# Refining an antibody Fv against an Olsenella nucleotidyltransferase domain protein

The starting design is an antibody Fv that lies across a nucleotidyltransferase domain-containing protein from Olsenella sp. YH-ols2217, with loops from both chains in contact. All structures and binding outcomes here are predicted, not measured.

Target: MVLTIDRITQAVHSACRGRPVSAAFLFGSYARGEATAESDVDLRIECTGCYRFSDVLDIQEALERELGLSVDVLSKPKRLMAPEFRAALDRDERLICVTQ

Starting design: VH: QVQLVQSGGEVKKPGASVKVSCKASGYTISKLSLSWVRQAPGQGLEWMGWINAKYGLTNYEQKFQGRVTMTTDTSTGTAYMELRSLTSDDTAVYYCARPLPRGGVGIFGDAMGVWGQGTTVTVSS VL: DIQLTQSPDSLAVSLGERATINCKSSQSLKLEGMEEDVLAWYQQKPGQPPKLLIYWATTRASGVPDRFSGSGSGTDFTLTISSLQAEDVAVYYCQQSYNDSVTFGGGTKVDIK

Backbone model:
């Protein structure tokens, strides 16, 4: 099943509510319009406070439960990512959620 | 249960190349991500690089740039590490290792939860 | 390059006593905006691959006994074995992956006194 960006966006808003997440970005095949039934939903979040890695995993699991698909959630700052991966994000990612 | 099974030990002459394989069993192949780590006799662990098949990316430690190539064959669930221009300093046990199953935070070079059994490469005249 | 310095290089501890291993990073391993640091601890016995004990500085890996704990933040980290058992004789390594590159500490050998 290939999800719409609107459906993904609604799920992301719900999963991030009440958490110190300032932004969420879609990347990968869904962001490029190339998703297939086997594609993961790929997300990058930006956090604005004291946030635990377990909170990121909780968001990932909540999204997987709601969407019925594999979801990868990344929280590492882009400046700390490998240069080629960061360049791909800069090219492909789409902002889908801003809190505040 | 995920296991990583490596190819058997090899004896090489200086100047040759070695290609070590690492096959993941009990795992979905399209997400294969691995680090390669070596350990010379009596010495500590030395990271060589990682490969991520999902994103089509590699990251090699600077010491190995130009001498190492890491690849995957997603159809067989097998990763390969080829080290060229061998010297006696390359004598070591070579490990493949997979990051924790619950990736999604720091998926490149993260903590290594599953390790292969190791492949001994001996470089001698 | 991020350097990890372990201390001591070796230690001998009586059975049932506490063993403490230190790892110092040349720079902070704390991800900005996160509570945890990108540091792991491994145990390695002779002839075996390393075994993950602790990740994110303080989180115990599945199946690891409660006597192993990780602590510390920023640049200074500690692995503690609260009551040393015979099977804990091994070399212990810390590892960082802060910037998608990996560095290991030099190792600490733990023996029974």
């Amino acid at each position: 099943m290939v999800l719409t960006i609107d459906r993904i966006t609604q799920a992301v808003h719900s999963a991030c509510r009440g958490r110190p997440v300032s932004a969420a970005f879609l990347f990968g095949s869904y962001a490029r319009g190339e998703a297939t039934a086997e594609s993961d939903v790929d997300l990058r979040i930006e956090c604005t406070g004291c946030y635990r890695f377990s909170d990121v995993l909780d968001i990932q699991e909540a999204l997987e439960r709601e969407l019925g698909l594999s979801v990868d959630v990344l929280s590492k700052p882009k400046r700390l990512m490998a240069p080629e991966f960061r360049a791909a994000l800069d090219r492909d990612e789409r902002l889908i959620c801003v809190t505040q | 249960q995920v296991q990583l099974v490596q190819s058997g030990g090899e004896v090489k002459k200086p100047g040759a190349s070695v290609k070590v394989s690492c096959k993941a069993s009990g795992y979905t192949i399209s997400k294969l991500s691995l680090s390669w780590v070596r350990q010379a006799p009596g010495q500590g662990l030395e990271w060589m690089g990682w490969i991520n098949a999902k994103y089509g990316l590699t990251n090699y430690e600077q010491k190995f740039q130009g001498r190492v190539t890491m690849t995957t064959d997603t159809s067989t669930g097998t990763a390969y590490m080829e080290l060229r221009s061998l010297t006696s300093d390359d004598t070591a046990v070579y490990y493949c290792a997979r990051p924790l199953p619950r990736g999604g935070v720091g998926i490149f070079g993260d903590a290594m939860g599953v390790w292969g059994q190791g492949t001994t490469v001996t470089v001698s005249s | 390059d991020i350097q990890l310095t372990q201390s001591p290089d070796s230690l001998a501890v009586s059975l049932g006593e506490r063993a403490t291993i230190n790892c110092k990073s040349s720079q902070s391993l704390k991800l900005e905006g996160m509570e945890e640091d990108v540091l792991a601890w491994y145990q390695q016995k002779p002839g075996q691959p390393p075994k993950l004990l602790i990740y994110w500085a303080t989180t115990r890996a599945s199946g690891v006994p409660d006597r192993f704990s990780g602590s510390g933040s920023g640049t200074d980290f500690t692995l503690t074995i609260s009551s040393l058992q015979a099977e804990d004789v091994a070399v212990y390594y810390c590892q960082q992956s802060y910037n998608d590159s990996v560095t290991f500490g030099g190792g600490t050998k733990v023996d029974i006194k």

Numbering is sequential along each chain. Antibody residues are labelled heavy-chain or light-chain; all others belong to the target.

Heavy-chain K31 and K54 face an acidic patch formed by D40, D42 and D72, while heavy-chain Y55 and L57 cover F85. Light-chain CDR-L1 follows C50 to F53, and CDR-L3 meets K76 and L80 to A82. This design is the first reference, and each variant is built on and compared with the current reference.

## Light-chain L to Y at position 31

Light-chain L31 rests against F53. In terms of predicted binding, tyrosine is an improvement over the reference.

The ring reaches K76, P77 and L80, although heavy-chain W50 loses A82. Its broad face probably covers this largely nonpolar stretch better than leucine can. The variant becomes the reference.

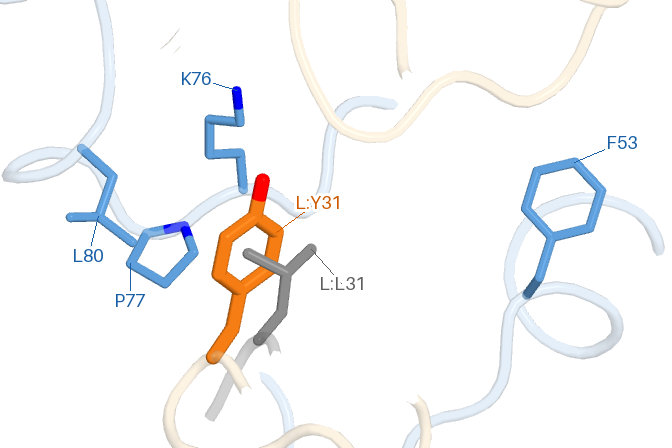
Light-chain L to Y at position 31 near F53, K76, P77 and L80, with the old side chain gray, the new one orange and target residues blue. The close-ups each come from a single predicted structure, whose polar contacts are dashed; some don't hold up in repeat predictions, and the text doesn't count them.

## Light-chain N to W at position 99

Light-chain N99 only grazes L80. Tryptophan, when placed in the reference, leaves modelled binding where it was.

It sits more fully against L80, but this extra contact apparently adds little. The reference stays.

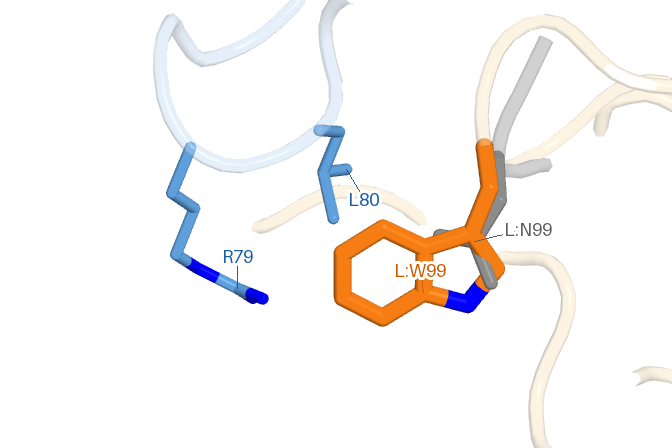
Light-chain N to W at position 99, beside R79 and L80.

## Light-chain D to V at position 100

Light-chain D100 forms a salt bridge with K76, touches M81 and hydrogen-bonds to the A82 backbone. Predicted binding with valine holds.

Valine trades the polar bonds for nonpolar contact with M81 and A82. New links from light-chain N99 to K76 and heavy-chain K31 to D72 may compensate. Aspartate is retained.

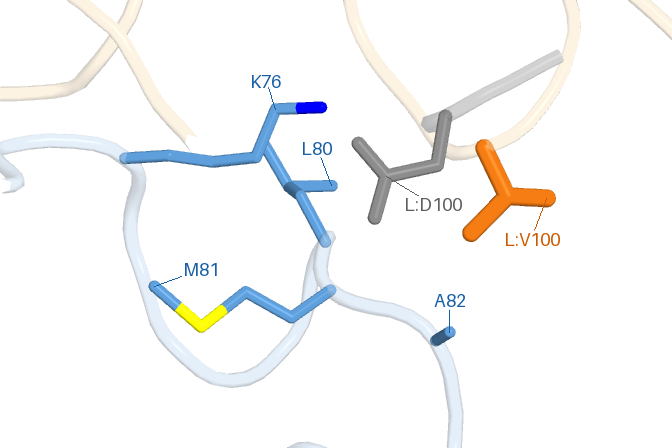
Light-chain D to V at position 100, with K76, L80, M81 and A82.

## Heavy-chain G to K at position 104; light-chain G to I at 33 and E to D at 35

Heavy-chain G104 skims V56 and V73. Light-chain G33 and E35 both make backbone hydrogen bonds with Y51, and the glutamate also contacts C50 and pairs with R52. Predicted affinity for this variant goes down.

The lysine makes little contact. Isoleucine meets C47 but gives up the Y51 bond, and the shorter aspartate keeps only its backbone bond. A loosened CDR-L1 is a plausible cause. None is kept.

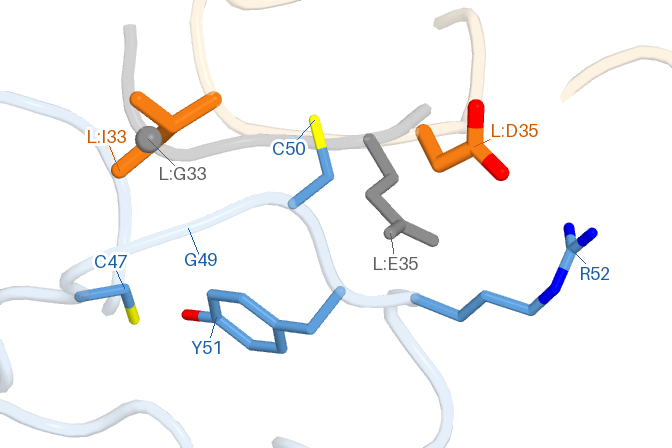
Light-chain G to I at position 33 and E to D at 35, near C47, C50, Y51 and R52.

## Heavy-chain K to R at position 54; light-chain M to T at 34

Heavy-chain K54 forms salt bridges with D40, D42 and D72; light-chain M34 lies against Y51. For predicted binding, the pair is neither a gain nor a loss.

Arginine keeps the D40 and D42 bridges and hydrogen-bonds to S70. Threonine bonds to the Y51 backbone and touches F53. Preserving the positive charge likely helps explain the tolerance. The reference is unchanged.

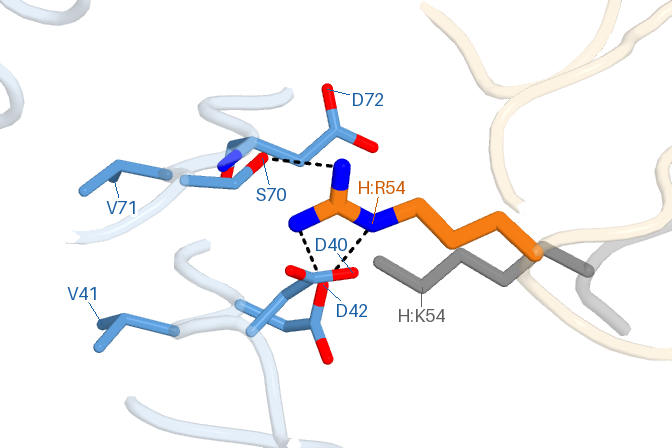
Heavy-chain K to R at position 54, facing D40, D42, S70 and D72.

## Heavy-chain V to G at position 105; light-chain S to F at 101

In the reference, heavy-chain V105 touches K76 and makes backbone hydrogen bonds with S75 and K76. Light-chain S101 has no consistent contact. Together, the replacements shift modelled binding favorably.

Glycine makes only glancing contact and phenylalanine nothing steady, but heavy-chain G104 gains a backbone bond to S75. Removing the branched valine may let CDR-H3 settle, though neither replacement can be credited alone. Both enter the reference.

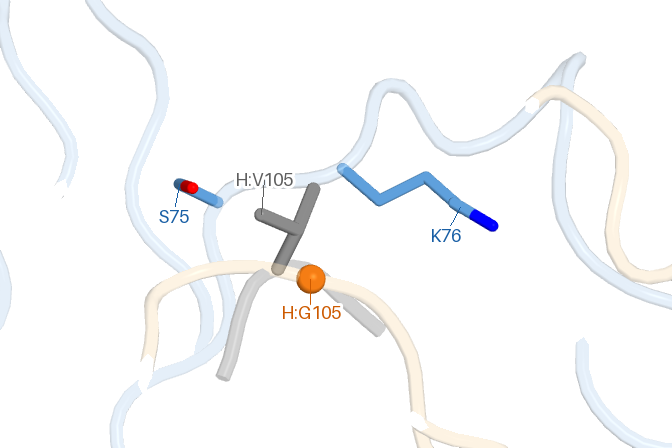
Heavy-chain V to G at position 105, beside S75 and K76.

## Heavy-chain N to T at position 59; light-chain S to W at 97 and N to M at 99

Heavy-chain N59 brushes A82. Light-chain S97 bonds to K76 through its backbone, and light-chain N99 grazes K76 and L80. Predicted binding with these replacements worsens.

Threonine and tryptophan keep the old contacts and methionine leans on L80, but heavy-chain G104 loses its S75 bond. Added bulk may disturb the neighboring loop. All are dropped.

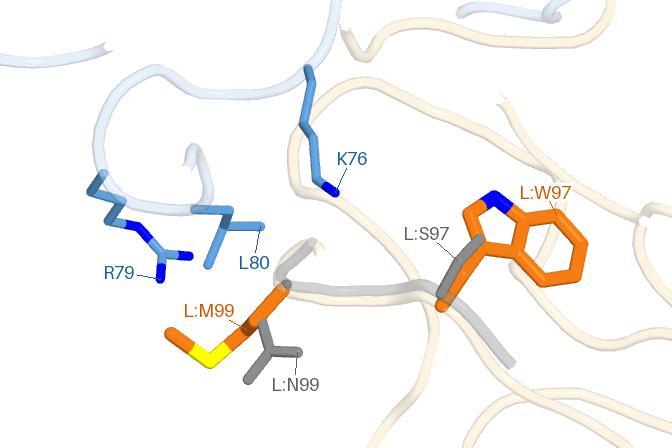
Light-chain S to W at position 97 and N to M at 99, near K76, R79 and L80.

## Heavy-chain G to S at position 103; light-chain G to L at 33 and N to S at 99

Heavy-chain G103 lightly meets L57 and V73, light-chain G33 bonds to the Y51 backbone, and light-chain N99 grazes K76 and L80. Computed affinity for this variant falls.

Leucine preserves the Y51 bond, and both serines remain peripheral. Despite gains elsewhere, backbone bonds from heavy-chain G104 to S75 and light-chain Y98 to K76 disappear, perhaps because replacing glycines restricts the loops. The reference stands.

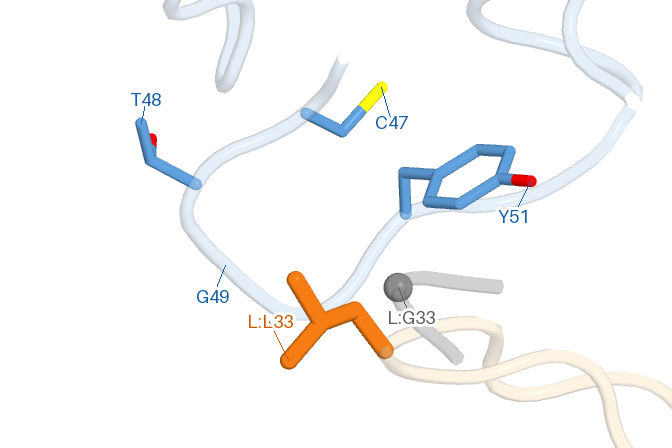
Light-chain G to L at position 33, near C47, G49 and Y51.

## Light-chain M to L at position 34, E to D at 36 and N to T at 99

Light-chain M34 spans Y51 to F53, light-chain E36 contacts R52 and F53 and bonds to the F53 backbone, and light-chain N99 remains marginal. In predicted binding, this set improves on the reference.

Leucine and aspartate preserve those contacts, and the aspartate adds a salt bridge with R52. Threonine makes a backbone bond to K76 as light-chain Y98 exchanges its own for a bond to R79. Better charge pairing may contribute, but the effects cannot be separated. All three are carried forward.

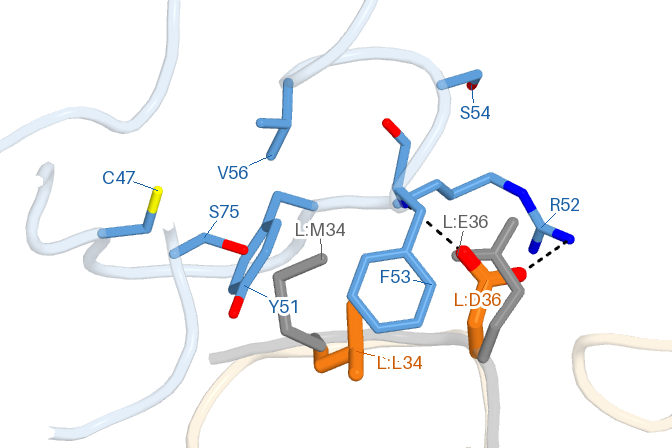
Light-chain M to L at position 34 and E to D at 36, along Y51, R52 and F53.

## Heavy-chain N to S at position 52

Heavy-chain N52 has no lasting target contact. Serine leaves modelled binding unchanged.

It also stays clear of the target, which likely explains the result, although heavy-chain Y55 regains contact with F85. Asparagine remains.

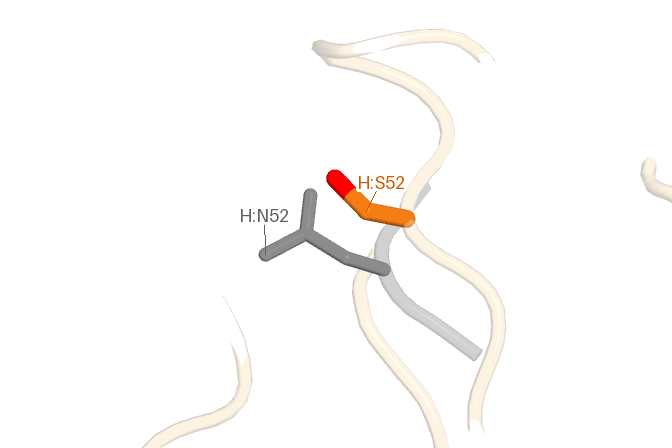
Heavy-chain N to S at position 52, with no target residue close enough to draw.

## Heavy-chain S to T at position 30

Heavy-chain S30 sits outside the interface. Predicted binding with threonine holds.

The added methyl group finds no partner. Elsewhere, heavy-chain Y55 gains F85 and light-chain T99 loses its K76 bond, apparently to little net effect. Serine stays.

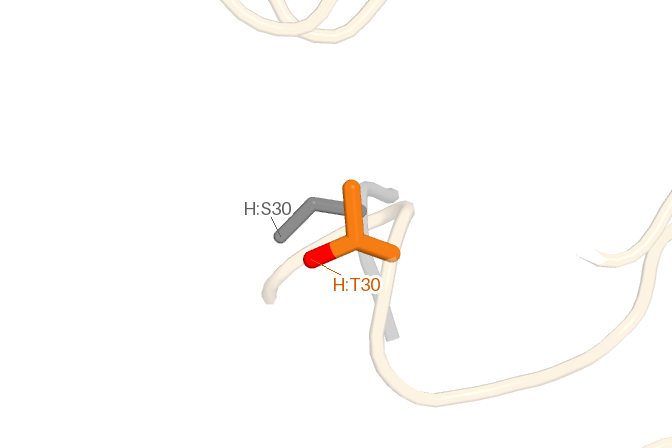
Heavy-chain S to T at position 30, with no target residue near enough to show.

## Heavy-chain L to I at position 57 and G to N at 106; light-chain L to V at 34

Heavy-chain L57 covers E84 and F85, heavy-chain G106 skims L74 and K76, and light-chain L34 spans Y51 to F53. Predicted affinity for this variant goes down.

The heavy-chain replacements keep their predecessors' contacts, but the shorter valine misses R52. Bonds from light-chain S97 to K76 and light-chain Y98 to R79 also vanish, so the cost may be spread across loops. None is adopted.

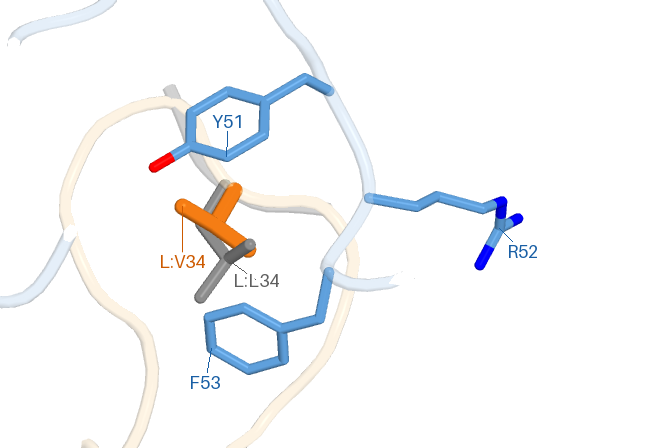
Light-chain L to V at position 34, beside Y51, R52 and F53.

## Heavy-chain G to R at position 105

In the current reference, heavy-chain G105 makes backbone hydrogen bonds with S75 and K76. Arginine is neither a gain nor a loss in predicted binding.

It retains those bonds and reaches F53. The position evidently has room for a long side chain, suggesting that backbone placement matters more than size. Glycine is kept.

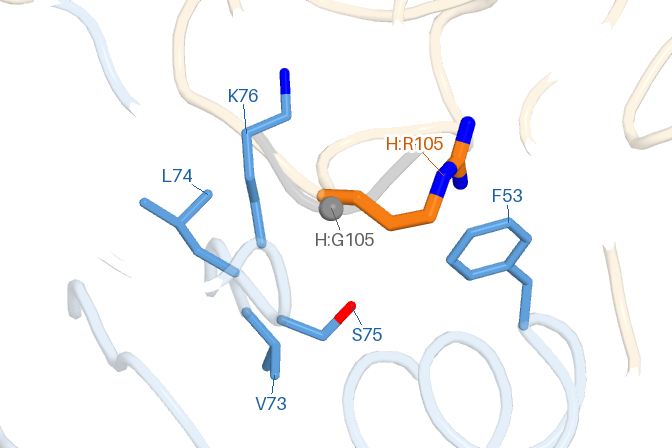
Heavy-chain G to R at position 105, near F53, S75 and K76.

## Heavy-chain K to F at position 54; light-chain Y to F at 31 and D to T at 100

Heavy-chain K54 pairs with the acidic patch. Light-chain Y31 contacts F53, K76, P77 and L80, while light-chain D100 pairs with K76 and grips L80 to A82. These replacements shift modelled binding sharply for the worse.

Heavy-chain F54 touches G28 and D42 without any salt bridge, light-chain F31 loses F53, and threonine keeps only contact with M81 and A82. Since valine was tolerated at light-chain position 100, placing an uncharged ring against aspartates is the likelier culprit, though it is not tested alone. The reference stays.

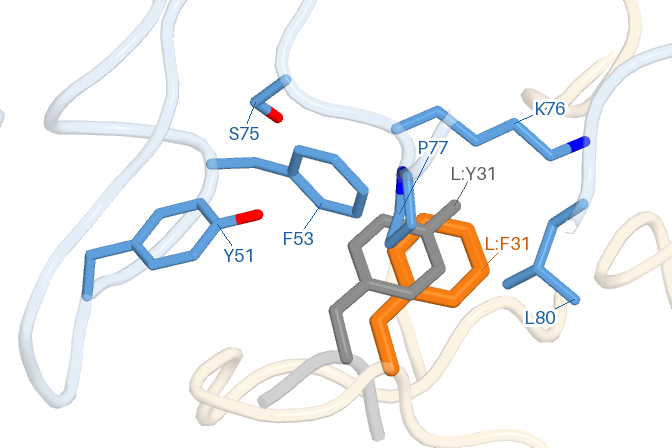
Light-chain Y to F at position 31, among F53, K76, P77 and L80.

## Heavy-chain R to I at position 102 and G to D at 103

Heavy-chain R102 lies against L57 and pairs with E64; heavy-chain G103 just brushes L57. Predicted binding with these replacements worsens.

Isoleucine moves to F53, and aspartate hydrogen-bonds to S75 and the K76 backbone. These gains seemingly fail to offset losing the E64 bridge and the backbone bonds from heavy-chain G105 to S75 and light-chain S97 and T99 to K76. Neither is kept.

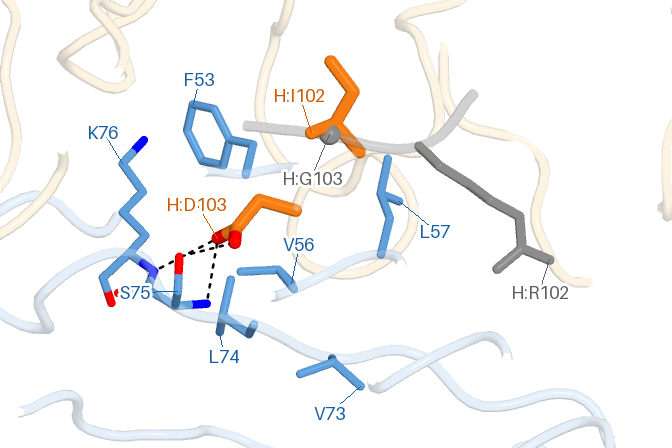
Heavy-chain R to I at position 102 and G to D at 103, near F53, L57, S75 and K76.

## The resulting design

The best design combines heavy-chain G105 with light-chain Y31, L34, D36, T99 and F101. It is predicted to bind far better than the start, with a confidently modelled interface.

Final design: VH: QVQLVQSGGEVKKPGASVKVSCKASGYTISKLSLSWVRQAPGQGLEWMGWINAKYGLTNYEQKFQGRVTMTTDTSTGTAYMELRSLTSDDTAVYYCARPLPRGGGGIFGDAMGVWGQGTTVTVSS VL: DIQLTQSPDSLAVSLGERATINCKSSQSLKYEGLEDDVLAWYQQKPGQPPKLLIYWATTRASGVPDRFSGSGSGTDFTLTISSLQAEDVAVYYCQQSYTDFVTFGGGTKVDIK

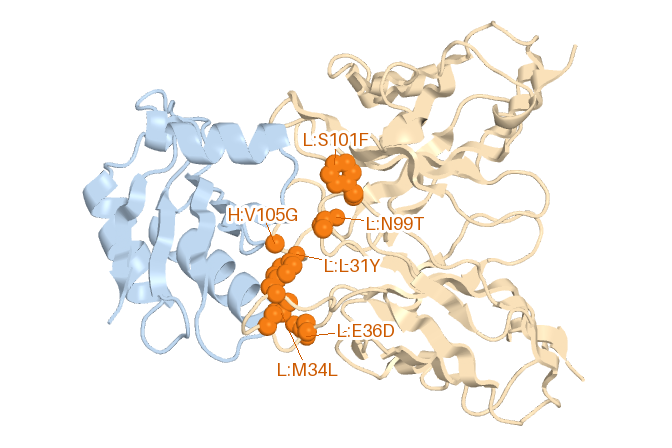
The whole final complex, with the target pale blue, the binder pale orange and side chains that differ from the start as orange spheres.

## What this target wants

The predictions favor complementary charges: lysine or arginine at heavy-chain position 54 for the acidic patch, heavy-chain R102 for E64, and light-chain E35 and D36 for R52. They also favor tyrosine at light-chain position 31 over K76, P77 and L80, with light-chain L34 along Y51 to F53 and heavy-chain L57 against F85. Backbone bonds from CDR-L1 to Y51, and from CDR-H3 and CDR-L3 to S75 and K76, complete the modelled grip.

Heavy-chain positions 30, 52 and 105 and light-chain positions 99 and 100 each tolerate a single replacement. The predictions argue against removing the positive charge at heavy-chain position 54 or 102, and against replacing heavy-chain G103, G104 or G106 or light-chain G33, although each of these warnings comes from variants with several replacements.